The target is the DNA-protecting protein DprA from an unclassified Cryobacterium: MTIAAVIETISTDTTVSSPISHDTIARTAWATIAEPGDRHVGALIARYGAEAALTALLSLNGGTAASQDGTLAQLRSTSLPRYSVDRVVDAIRLTVEGGYELLTPVHPNWPASVADLGETGPFALWVRGDASLLSAPSVALTGTQFATPYGKHVCVDLTSGLIERGWAIASGAARGIDTAALATGRAFAGRNVVVLPTGMDDTFPAENAELVDAVATHGVVVSEIPPGQTPSAWRFQRGNRLLAALTTKTIIVEAEYESGHLHTAVTAIELGRPCGAVRGLTATVSNEGCDRLIRQYGARLVATINDADRL

The starting design is a helical minibinder of 63 residues: MEELLKFLKESKTQDQYFEILRMIAIYMGFTQEQREEVKEILKNKPRNDVEEAKKILEEFKNQ

Here is the predicted structure of the unmutated complex.
């Protein structure tokens, strides 16, 4: 149960041709055993470093300052049972076999913008495509999975107009508004940024796999979830904070009154990212969430491409 | 709402608990100040006592 066992296993694996730092291995391990953005894990890593924090978790006898930290008791009950050398090695093998780039904060393409998440920041990032685009000026366009024809039309207009003005376009990979933004970005040869709530080896929903692959050609696909991991409702929700943190501004195109995108928008505002929402057709249930964001949460009305650009 | 309360009850970590609590508070229309106040009150309570959390959230809504 040690990081040294992972290192030994990888060093004898002929499919892993490049040396991998101890910090990268430790961060991969944390990503396999903890949920994304766990603030207690983030605090340990910030205080002691990823390797020392992991060593303290795995050590039952408390031989270091990290092993005396009061957060370990909870992490030992929730994260330690998930740890195995094989799980960490498998995540690294899947990374190499898939051709994914694995970023940590010391990597030159690590997006500085995620530092604003503090202790809820990603432990590591898996990337396909051009990792430098993670730092490009960008607009997140997202919204309901049940987009109306009106919502899709507005999304197409905003996406194409922002691409013409030089913005990278970012979204998740969900149905509805996300799909409209990605498909438009592809059609207009835009630089898309896609945040996945799953490992790079699994696109959810499956019908968007070809679209996400197309994004990787001229844009970037990013996940904080190691390959081999399954989706969950928590991971979908948590990925919205990553989308907000990575991007310059966030626009909610269409959202129901009780949408999870209220949380996305409020998170963007709390990070100090400009946040806009599109006003829908009068009295439609599908857009009551955007009206709520404008009236109640301080999102700015986006009616035109100039509004989106100047947000 | 009932689904977020179920997630709160099923949360695996203190971090998950408080982030789900934040989601519920946002859904209920709480200001950032109110959300911080509720968090401080619940910080010292057992996180598996969802009925106490619900009671406190409802009391704040009525202010």
């Amino acid at each position: 149960m040690t990081i040294a066992a992972v290192i030994e296993t990888i060093s004898t694996d002929t499919t892993v041709s490049s040396p991998i730092s101890h910090d990268t291995i430790a961060r991969t391990a944390w990503a396999t055993i903890a949920e994304p953005g766990d603030r207690h894990v983030g605090a340990l890593i910030a205080r002691y470093g990823a390797e020392a924090a992991l060593t303290a978790l795995l050590s039952l006898n408390g031989g270091t300052a990290a092993s005396q930290d009061g957060t370990l008791a909870q992490l030992r009950s929730t994260s330690l049972p998930r740890y195995s050398v094989d799980r960490v090695v498998d995540a690294i093998r899947l990374t190499v076999e898939g051709g994914y780039e694995l970023l940590t904060p010391v990597h030159p393409n690590w997006p500085a913008s995620v530092a604003d998440l503090g202790e809820t920041g990603p432990f590591a990032l898996w990337v396909r495509g051009d990792a430098s685009l993670l730092s490009a000026p960008s607009v997140a366009l997202t919204g309901t999975q049940f987009a109306t024809p009106y919502g899709k039309h507005v999304c197409v207009d905003l996406t194409s107009g922002l691409i013409e003005r030089g913005w990278a376009i970012a979204s998740g990979a969900a149905r509805g508004i996300d799909t409209a933004a990605l498909a438009t970005g592809r059609a207009f040869a835009g630089r898309n940024v896609v945040v996945l709530p799953t490992g790079m080896d699994d696109t959810f929903p499956a019908e968007n796999a070809e679209l996400v692959d197309a994004v990787a050609t001229h844009g970037v696909v990013v996940s904080e979830i190691p390959p081999g991991q399954t989706p969950s409702a928590w991971r979908f929700q948590r990925g919205n904070r990553l989308l907000a943190a990575l991007t310059t501004k966030t626009i909610i195109v269409e959202a129901e009154y009780e949408s999870g995108h209220l949380h996305t928008a409020v998170t963007a505002i709390e990070l100090g990212r400009p946040c806009g929402a599109v006003r829908g057709l009068t009295a439609t249930v599908s857009n009551e969430g955007c009206d709520r964001l404008i009236r109640q949460y301080g999102a700015r009305l986006v009616a035109t491409i100039n509004d989106a650009d100047r947000l | 709402m009932e689904e977020l309360l179920k997630f709160l009850k099923e949360s695996k970590t203190q971090d998950q608990y408080f982030e789900i609590l934040r989601m519920i508070a946002i859904y209920m229309g709480f200001t950032q100040e109110q959300r911080e106040e509720v968090k401080e009150i619940l910080k010292n309570k057992p996180r598996n006592d969802v009925e106490e959390a619900k009671k406190i959230l409802e009391e704040f809504k009525n202010q």

The site on DprA is mostly helical. It offers the rings of Trp234 and His263 and the nonpolar side chains of Ala233, Leu262 and Val266, along with positive charges at Arg39, Arg238 and Arg292 and negative ones at Asp38, Glu258 and Glu270.

All structures and binding outcomes here are computed predictions, not measurements. Each candidate is compared with the template, meaning the best design so far. At first that is the starting design, which has no reliably predicted position on the target. Swapped residues always belong to the binder.

## Candidate 1

Ile26 to Ala, Phe30 to Ile and Arg35 to Leu together are predicted to bind worse. The swaps trim hydrophobic side chains in helix 2 and the following loop, and remove a charge from helix 3. Neither design docks convincingly, so no particular contact can be blamed.

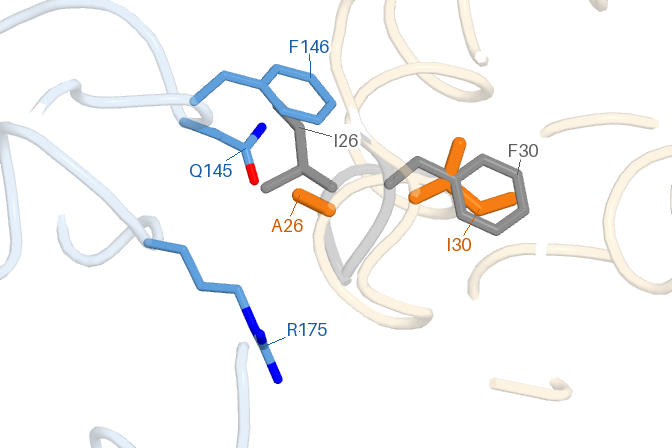
Ile26 to Ala and Phe30 to Ile near target Gln145, Phe146 and Arg175, with the old binder laid onto the new pose, old side chains in gray, new ones in orange and target residues in blue. Only one of the repeated predictions is pictured each time, with dashes for its possible hydrogen bonds; the text counts only contacts that most of the models share.

## Candidate 2

With Lys12 to Arg and Arg35 to His, the design comes out behind in the prediction. Loop position 12 stays positive, while helix 3 gets a shorter, mostly neutral side chain. The placement remains too uncertain to supply a reason.

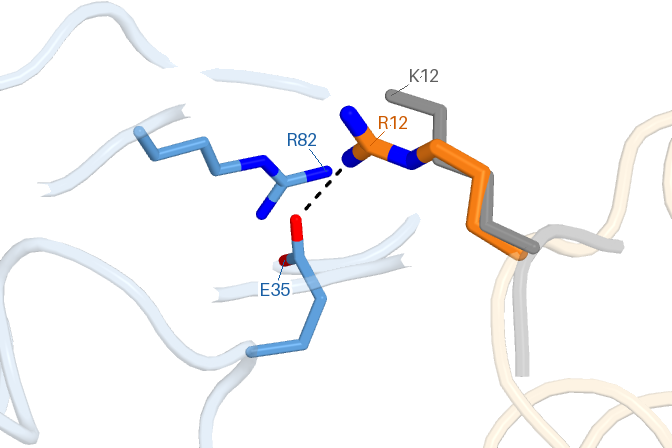
Lys12 to Arg, shown with target Glu35 and Arg82.

## Candidate 3

Met23 to Tyr plus Arg35 to Asn is inferior by the score. A flexible side chain in helix 2 becomes a bulky ring, and position 35 again loses its charge. Without a dependable model of the complex, contacts cannot explain the result.

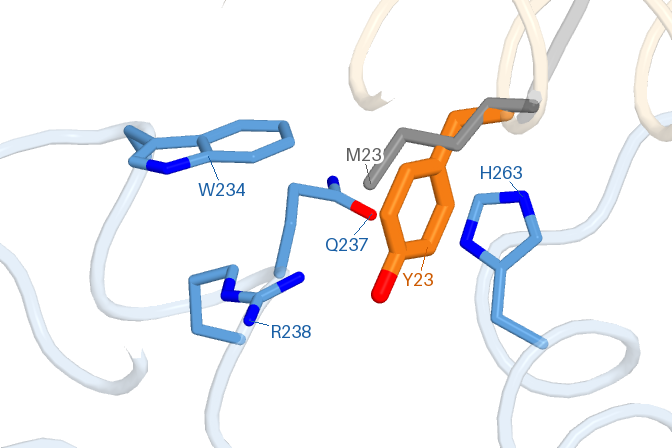
Met23 to Tyr among target Trp234, Gln237, Arg238 and His263.

## Candidate 4

Swapping Gln14 to Glu, Glu19 to Lys and Ile26 to Val is expected to give a weaker binder. All lie in helix 2, where they rearrange the charges and shorten a hydrophobic side chain. No clear binding mode emerges.

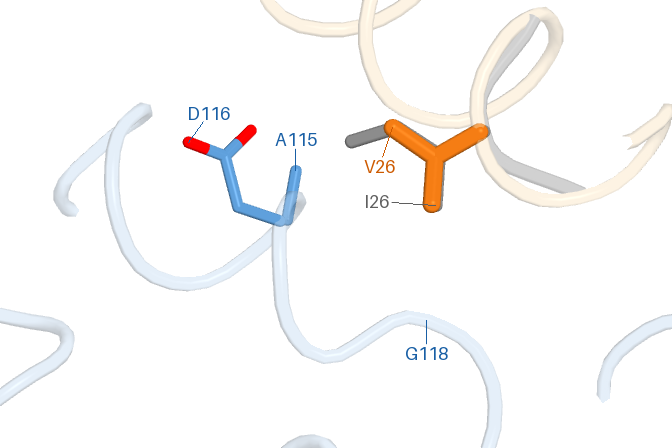
Ile26 to Val near target Ala115, Asp116 and Gly118, with the old binder overlaid on the new pose.

## Candidate 5

Gln16 to Lys with Glu19 to Arg is predicted to destabilize the complex. The pair makes helix 2 considerably more positive, and the binder still has no settled place on DprA.

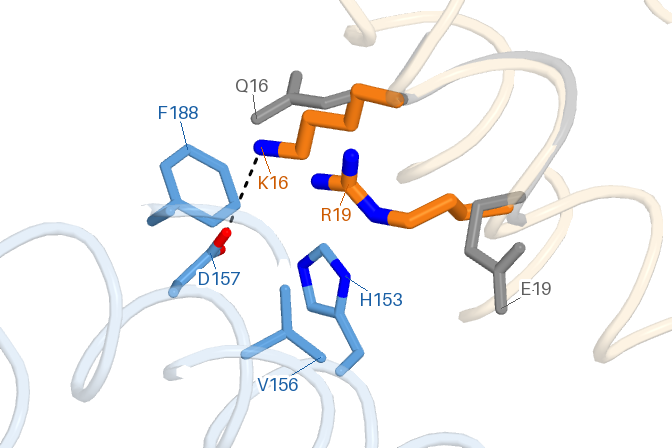
Glu19 to Arg and Gln16 to Lys near target His153, Val156, Asp157 and Phe188, with the old binder overlaid on the new pose.

## Candidate 6

The combination of Phe7 to Pro, Glu19 to Tyr and Tyr27 to Phe is predicted to bind worse. Proline may disturb helix 1, while helix 2 loses an acid and keeps a ring at position 27. The docking is unreliable, and the effects cannot be separated.

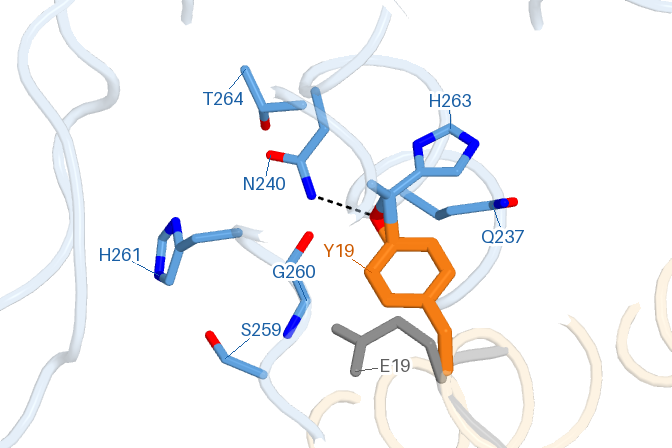
Glu19 to Tyr near target Gln237, Asn240, His261 and His263, with the old binder overlaid on the new pose.

## Candidate 7

Gln14 to Ile and Gln32 to Arg leave the design behind in the prediction. They add a hydrophobic group to helix 2 and a charge to helix 3 without producing a trustworthy interface. The starting design remains the template.

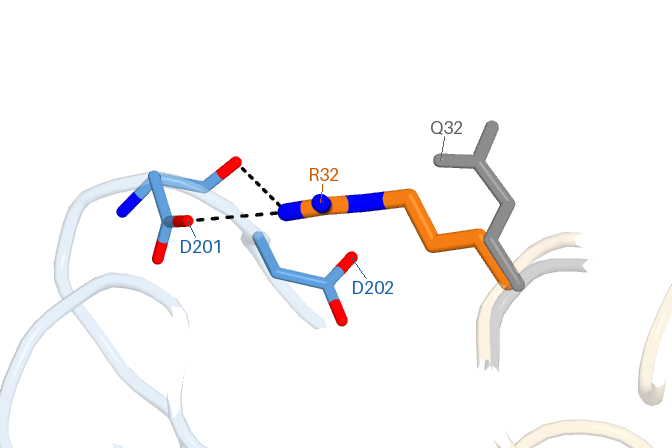
Gln32 to Arg near target Asp201 and Asp202, with the old binder overlaid on the new pose.

## Candidate 8

Tyr27 to Thr, on its own, is predicted to bind far better. The binder now takes up a well-defined position. Thr27, in helix 2, rests against target Glu258, hydrogen bonds to target His263 and has a backbone hydrogen bond with target Arg292.

Threonine holds its hydroxyl close to the main chain, whereas tyrosine holds it beyond a large ring. A reasonable inference is that the compact side chain lets the helix sit against the target while still offering a polar partner. This candidate becomes the template.

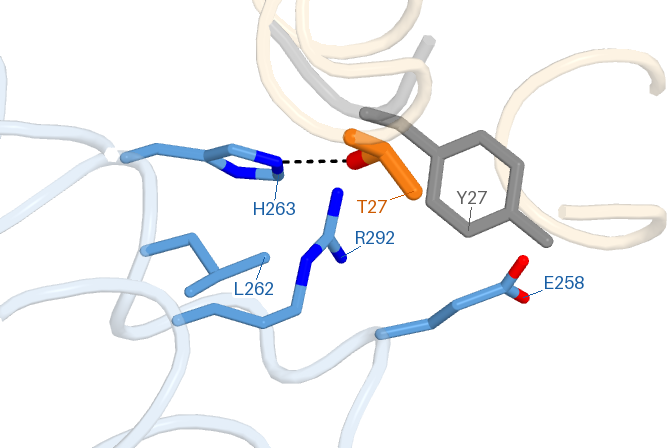
Tyr27 to Thr with target Glu258, Leu262, His263 and Arg292.

## Candidate 9

Phe7 to Leu with Gln14 to Lys is far inferior by the score. In helix 1, Phe7 lies against target Ala233, and leucine keeps that contact while also reaching target Trp234. Position 14 only grazes target His40 and Gln74, before and after. Elsewhere, binder Met1 loses its backbone hydrogen bond with target Glu258.

These small changes hardly explain so large a drop. One possibility is that Lys14 brings unwelcome positive charge toward the region of target Arg39, but that swap is not tested alone.

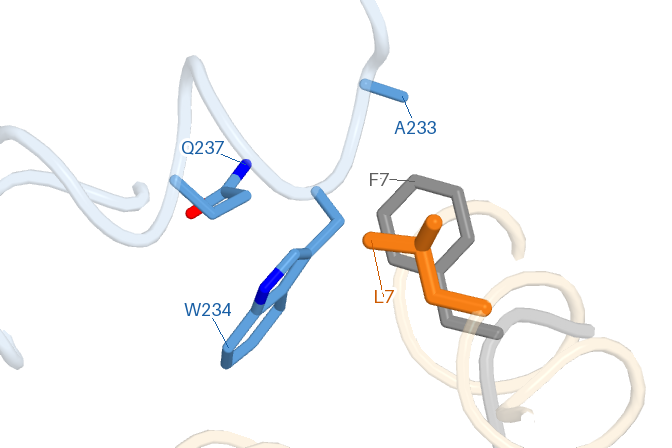
Phe7 to Leu beside target Ala233, Trp234 and Gln237.

## Candidate 10

Combining Phe7 to Leu, Phe30 to Leu and Glu52 to Leu is expected to make a much weaker binder. In the template, Phe7 meets target Ala233, Phe30 brushes target Tyr297, and Glu52 in helix 4 has no lasting target contact. The candidate can no longer be placed reliably. Removing both rings might disturb the binder's own packing, though the contacts do not establish this.

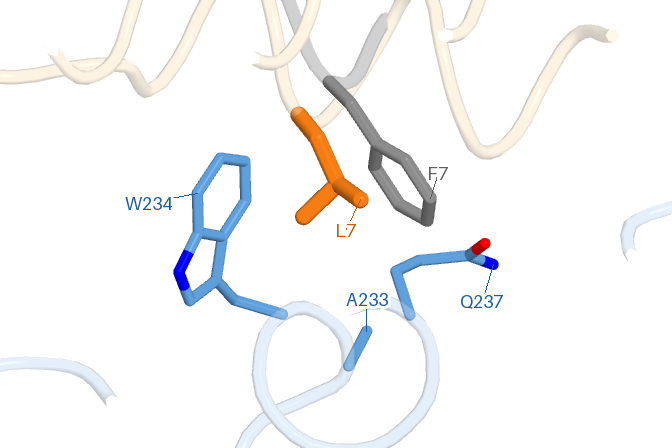
Phe7 to Leu in this candidate, with target Ala233, Trp234 and Gln237.

## Candidate 11

Phe18 to Asp, Glu37 to Lys and Glu52 to Leu come out ahead in the prediction. They sit in helices 2, 3 and 4 respectively, and none makes steady contact with DprA before or after. The benefit is presumably indirect, perhaps through the binder's fold or charge distribution, and cannot be assigned to one swap. All three enter the template.

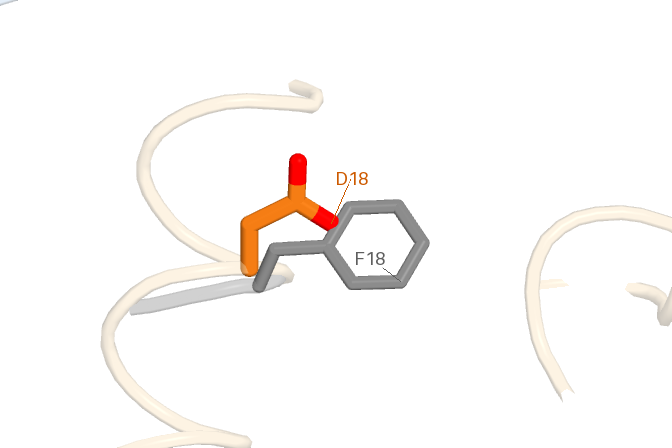
Phe18 to Asp, with no target residue close enough to draw.

## Candidate 12

Met1 to Phe, Leu4 to Met and Asp15 to Met are predicted to destabilize the complex severely. In the template, Met1 has a backbone hydrogen bond with target Glu258, and Leu4 leans on target His263. Asp15 in helix 2 forms salt bridges with target Arg39 and Arg238 and hydrogen bonds to the backbone of that same Arg39, despite the like charge of target Asp38 nearby.

After the swaps, the binding mode is uncertain. Methionine cannot replace a carboxylate between arginines, so losing Asp15 is a plausible cause, although the other swaps may contribute.

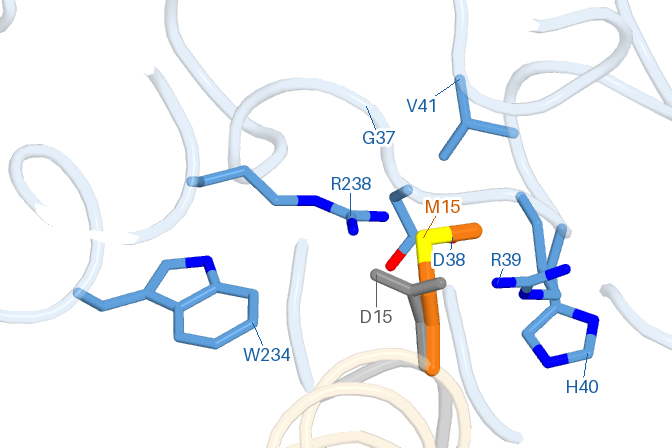
Asp15 to Met near target Asp38, Arg39, Trp234 and Arg238, with the variant laid onto the template's pose.

## Candidate 13

With Gln16 to Glu, Arg22 to Ser and Thr27 to Lys, the design is predicted to bind far worse. Each replaces an interface residue of helix 2. Gln16 lies against target Trp234, Arg22 hydrogen bonds to target Thr267 and forms a salt bridge with target Glu270, and Thr27 bonds to target His263.

No dependable docking survives. Serine lacks arginine's reach and charge, and lysine may be too long for the space threonine occupies, so several causes are possible.

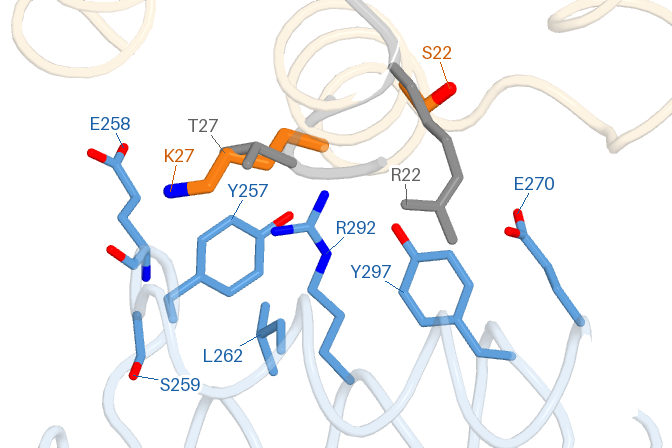
Thr27 to Lys and Arg22 to Ser with target Glu258, Leu262, Glu270, Arg292 and Tyr297.

## Candidate 14

Reverting Thr27 to Tyr puts the design far behind in the prediction. Tyrosine does find partners: it lies against target Tyr257 and Glu258, hydrogen bonds to the latter and keeps the backbone bond with target Arg292. However, position 27 no longer bonds to target His263.

The rest of the interface shifts too. Binder Glu19 and Arg22 gain hydrogen bonds to that histidine, while binder Leu4 loses its contact with it. Backbone hydrogen bonds vanish between binder Met23 and target His263, and between binder Gly29 and target Tyr297. The ring seems to force a less favorable seating, for which the new bonds do not compensate.

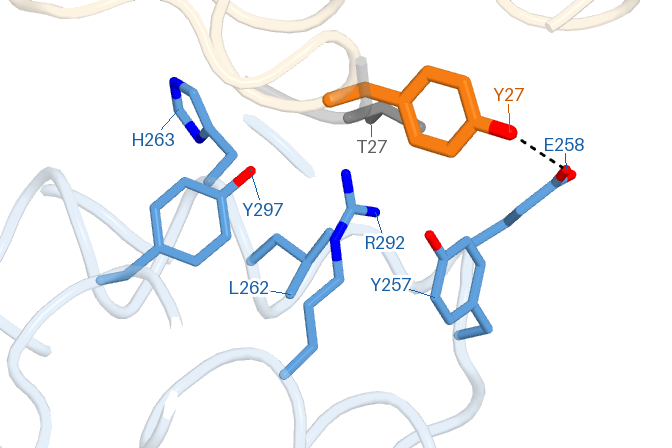
Thr27 to Tyr with target Tyr257, Glu258, His263, Arg292 and Tyr297.

## Candidate 15

Met1 to Leu, Glu19 to Gln and Phe30 to Trp yield what is expected to be a much weaker binder. The template's Glu19 rests on target Trp234 and forms a salt bridge with target Arg238. Met1 has its backbone bond with target Glu258, and Phe30 only skims target Tyr297.

The candidate has no clear placement. Glutamine keeps roughly the shape of glutamate without the charge, which suggests the salt bridge matters, but a larger ring at position 30 could also interfere.

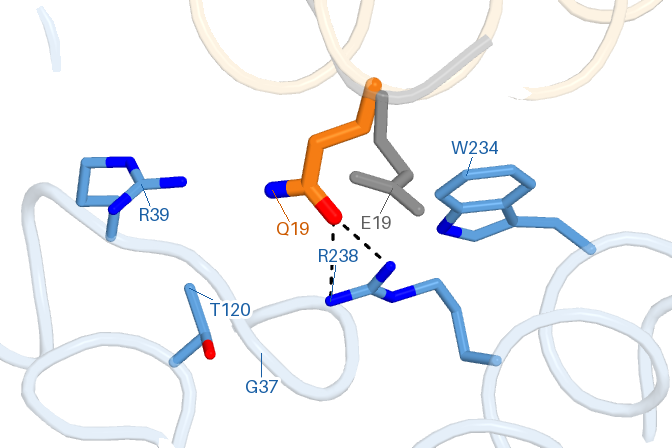
Glu19 to Gln with target Arg39, Trp234 and Arg238.

## Candidate 16

Lys12 to Ser plus Arg22 to Gln is greatly inferior by the score, and the docking again becomes uncertain. Lys12 has only a glancing contact with target Thr78, whereas Arg22 engages target Thr267 and Glu270. Neutral glutamine cannot keep the salt bridge. That makes position 22 the likelier cause, consistent with candidate 13, though neither isolates it.

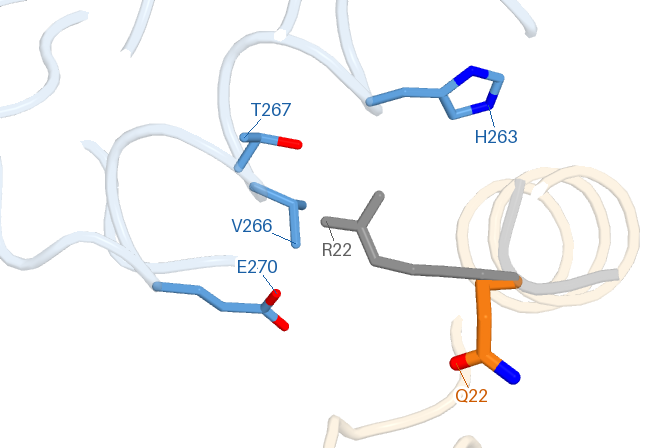
Arg22 to Gln near target His263, Val266, Thr267 and Glu270, with the variant laid onto the template's pose.

## Candidate 17

Phe7 to Leu with Gln34 to Lys is predicted to stabilize the complex. Where Phe7 presses against target Ala233, Leu7 makes light contact with target Ala233, Trp234 and Gln237. Position 34 in helix 3 has no steady partner in either form, and binder Ile26 loses its packing against target Tyr297.

The contacts do not account for the gain. Since Leu7 also appears in candidates 9 and 10, its value may depend on the accompanying sequence, or Lys34 may be responsible. Both swaps are kept.

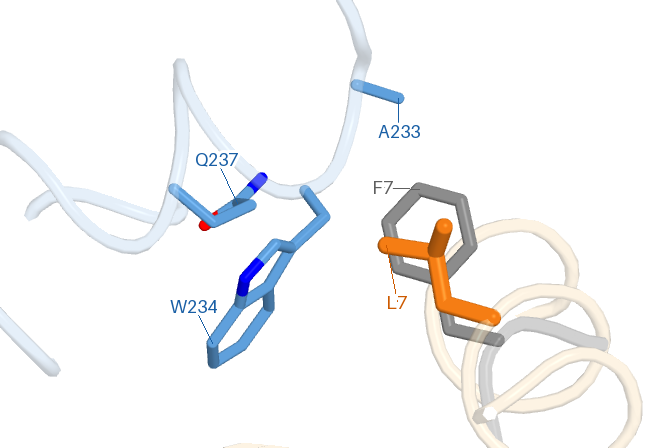
Phe7 to Leu alongside target Ala233, Trp234 and Gln237.

## The resulting design

Candidate 17 is the best overall: MEELLKLLKESKTQDQYDEILRMIAITMGFTQEKREKVKEILKNKPRNDVELAKKILEEFKNQ

It carries Phe7 to Leu, Phe18 to Asp, Tyr27 to Thr, Gln34 to Lys, Glu37 to Lys and Glu52 to Leu. It is predicted to bind far better than the starting design, with a confidently modelled interface.

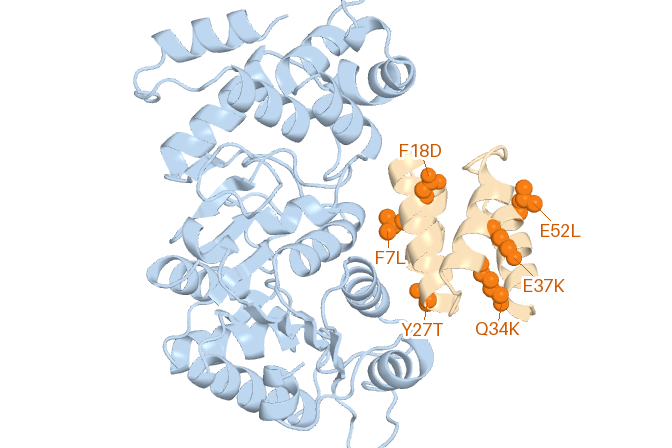
The whole final complex, with the target pale blue, the binder pale orange and side chains that differ from the start as orange spheres.

## What DprA wants from a binder

The predictions favor an interface carried by binder helix 2, with charges matched locally. Acidic Asp15 faces target Arg39 and Arg238, and Glu19 also pairs with the latter. Basic Arg22, supported by Arg35 from helix 3, pairs with target Glu270.

Packing fills out the modelled interface. Binder Gln16, Glu19 and Ile20 cover target Trp234, while the hydrophobic Leu4, Met23 and Ile26 gather around target His263, with Ile26 also reaching target Leu262 and Val266. The clearest preference is at binder position 27, where small, polar threonine far outperforms tyrosine in single swaps made in both directions.

The predictions argue against a bulky residue at position 27 and against removing the charges at 15, 19 and 22, although the evidence on those charges comes from combined swaps. They also leave room for gains away from the interface, provided the contact face of helix 2 is preserved.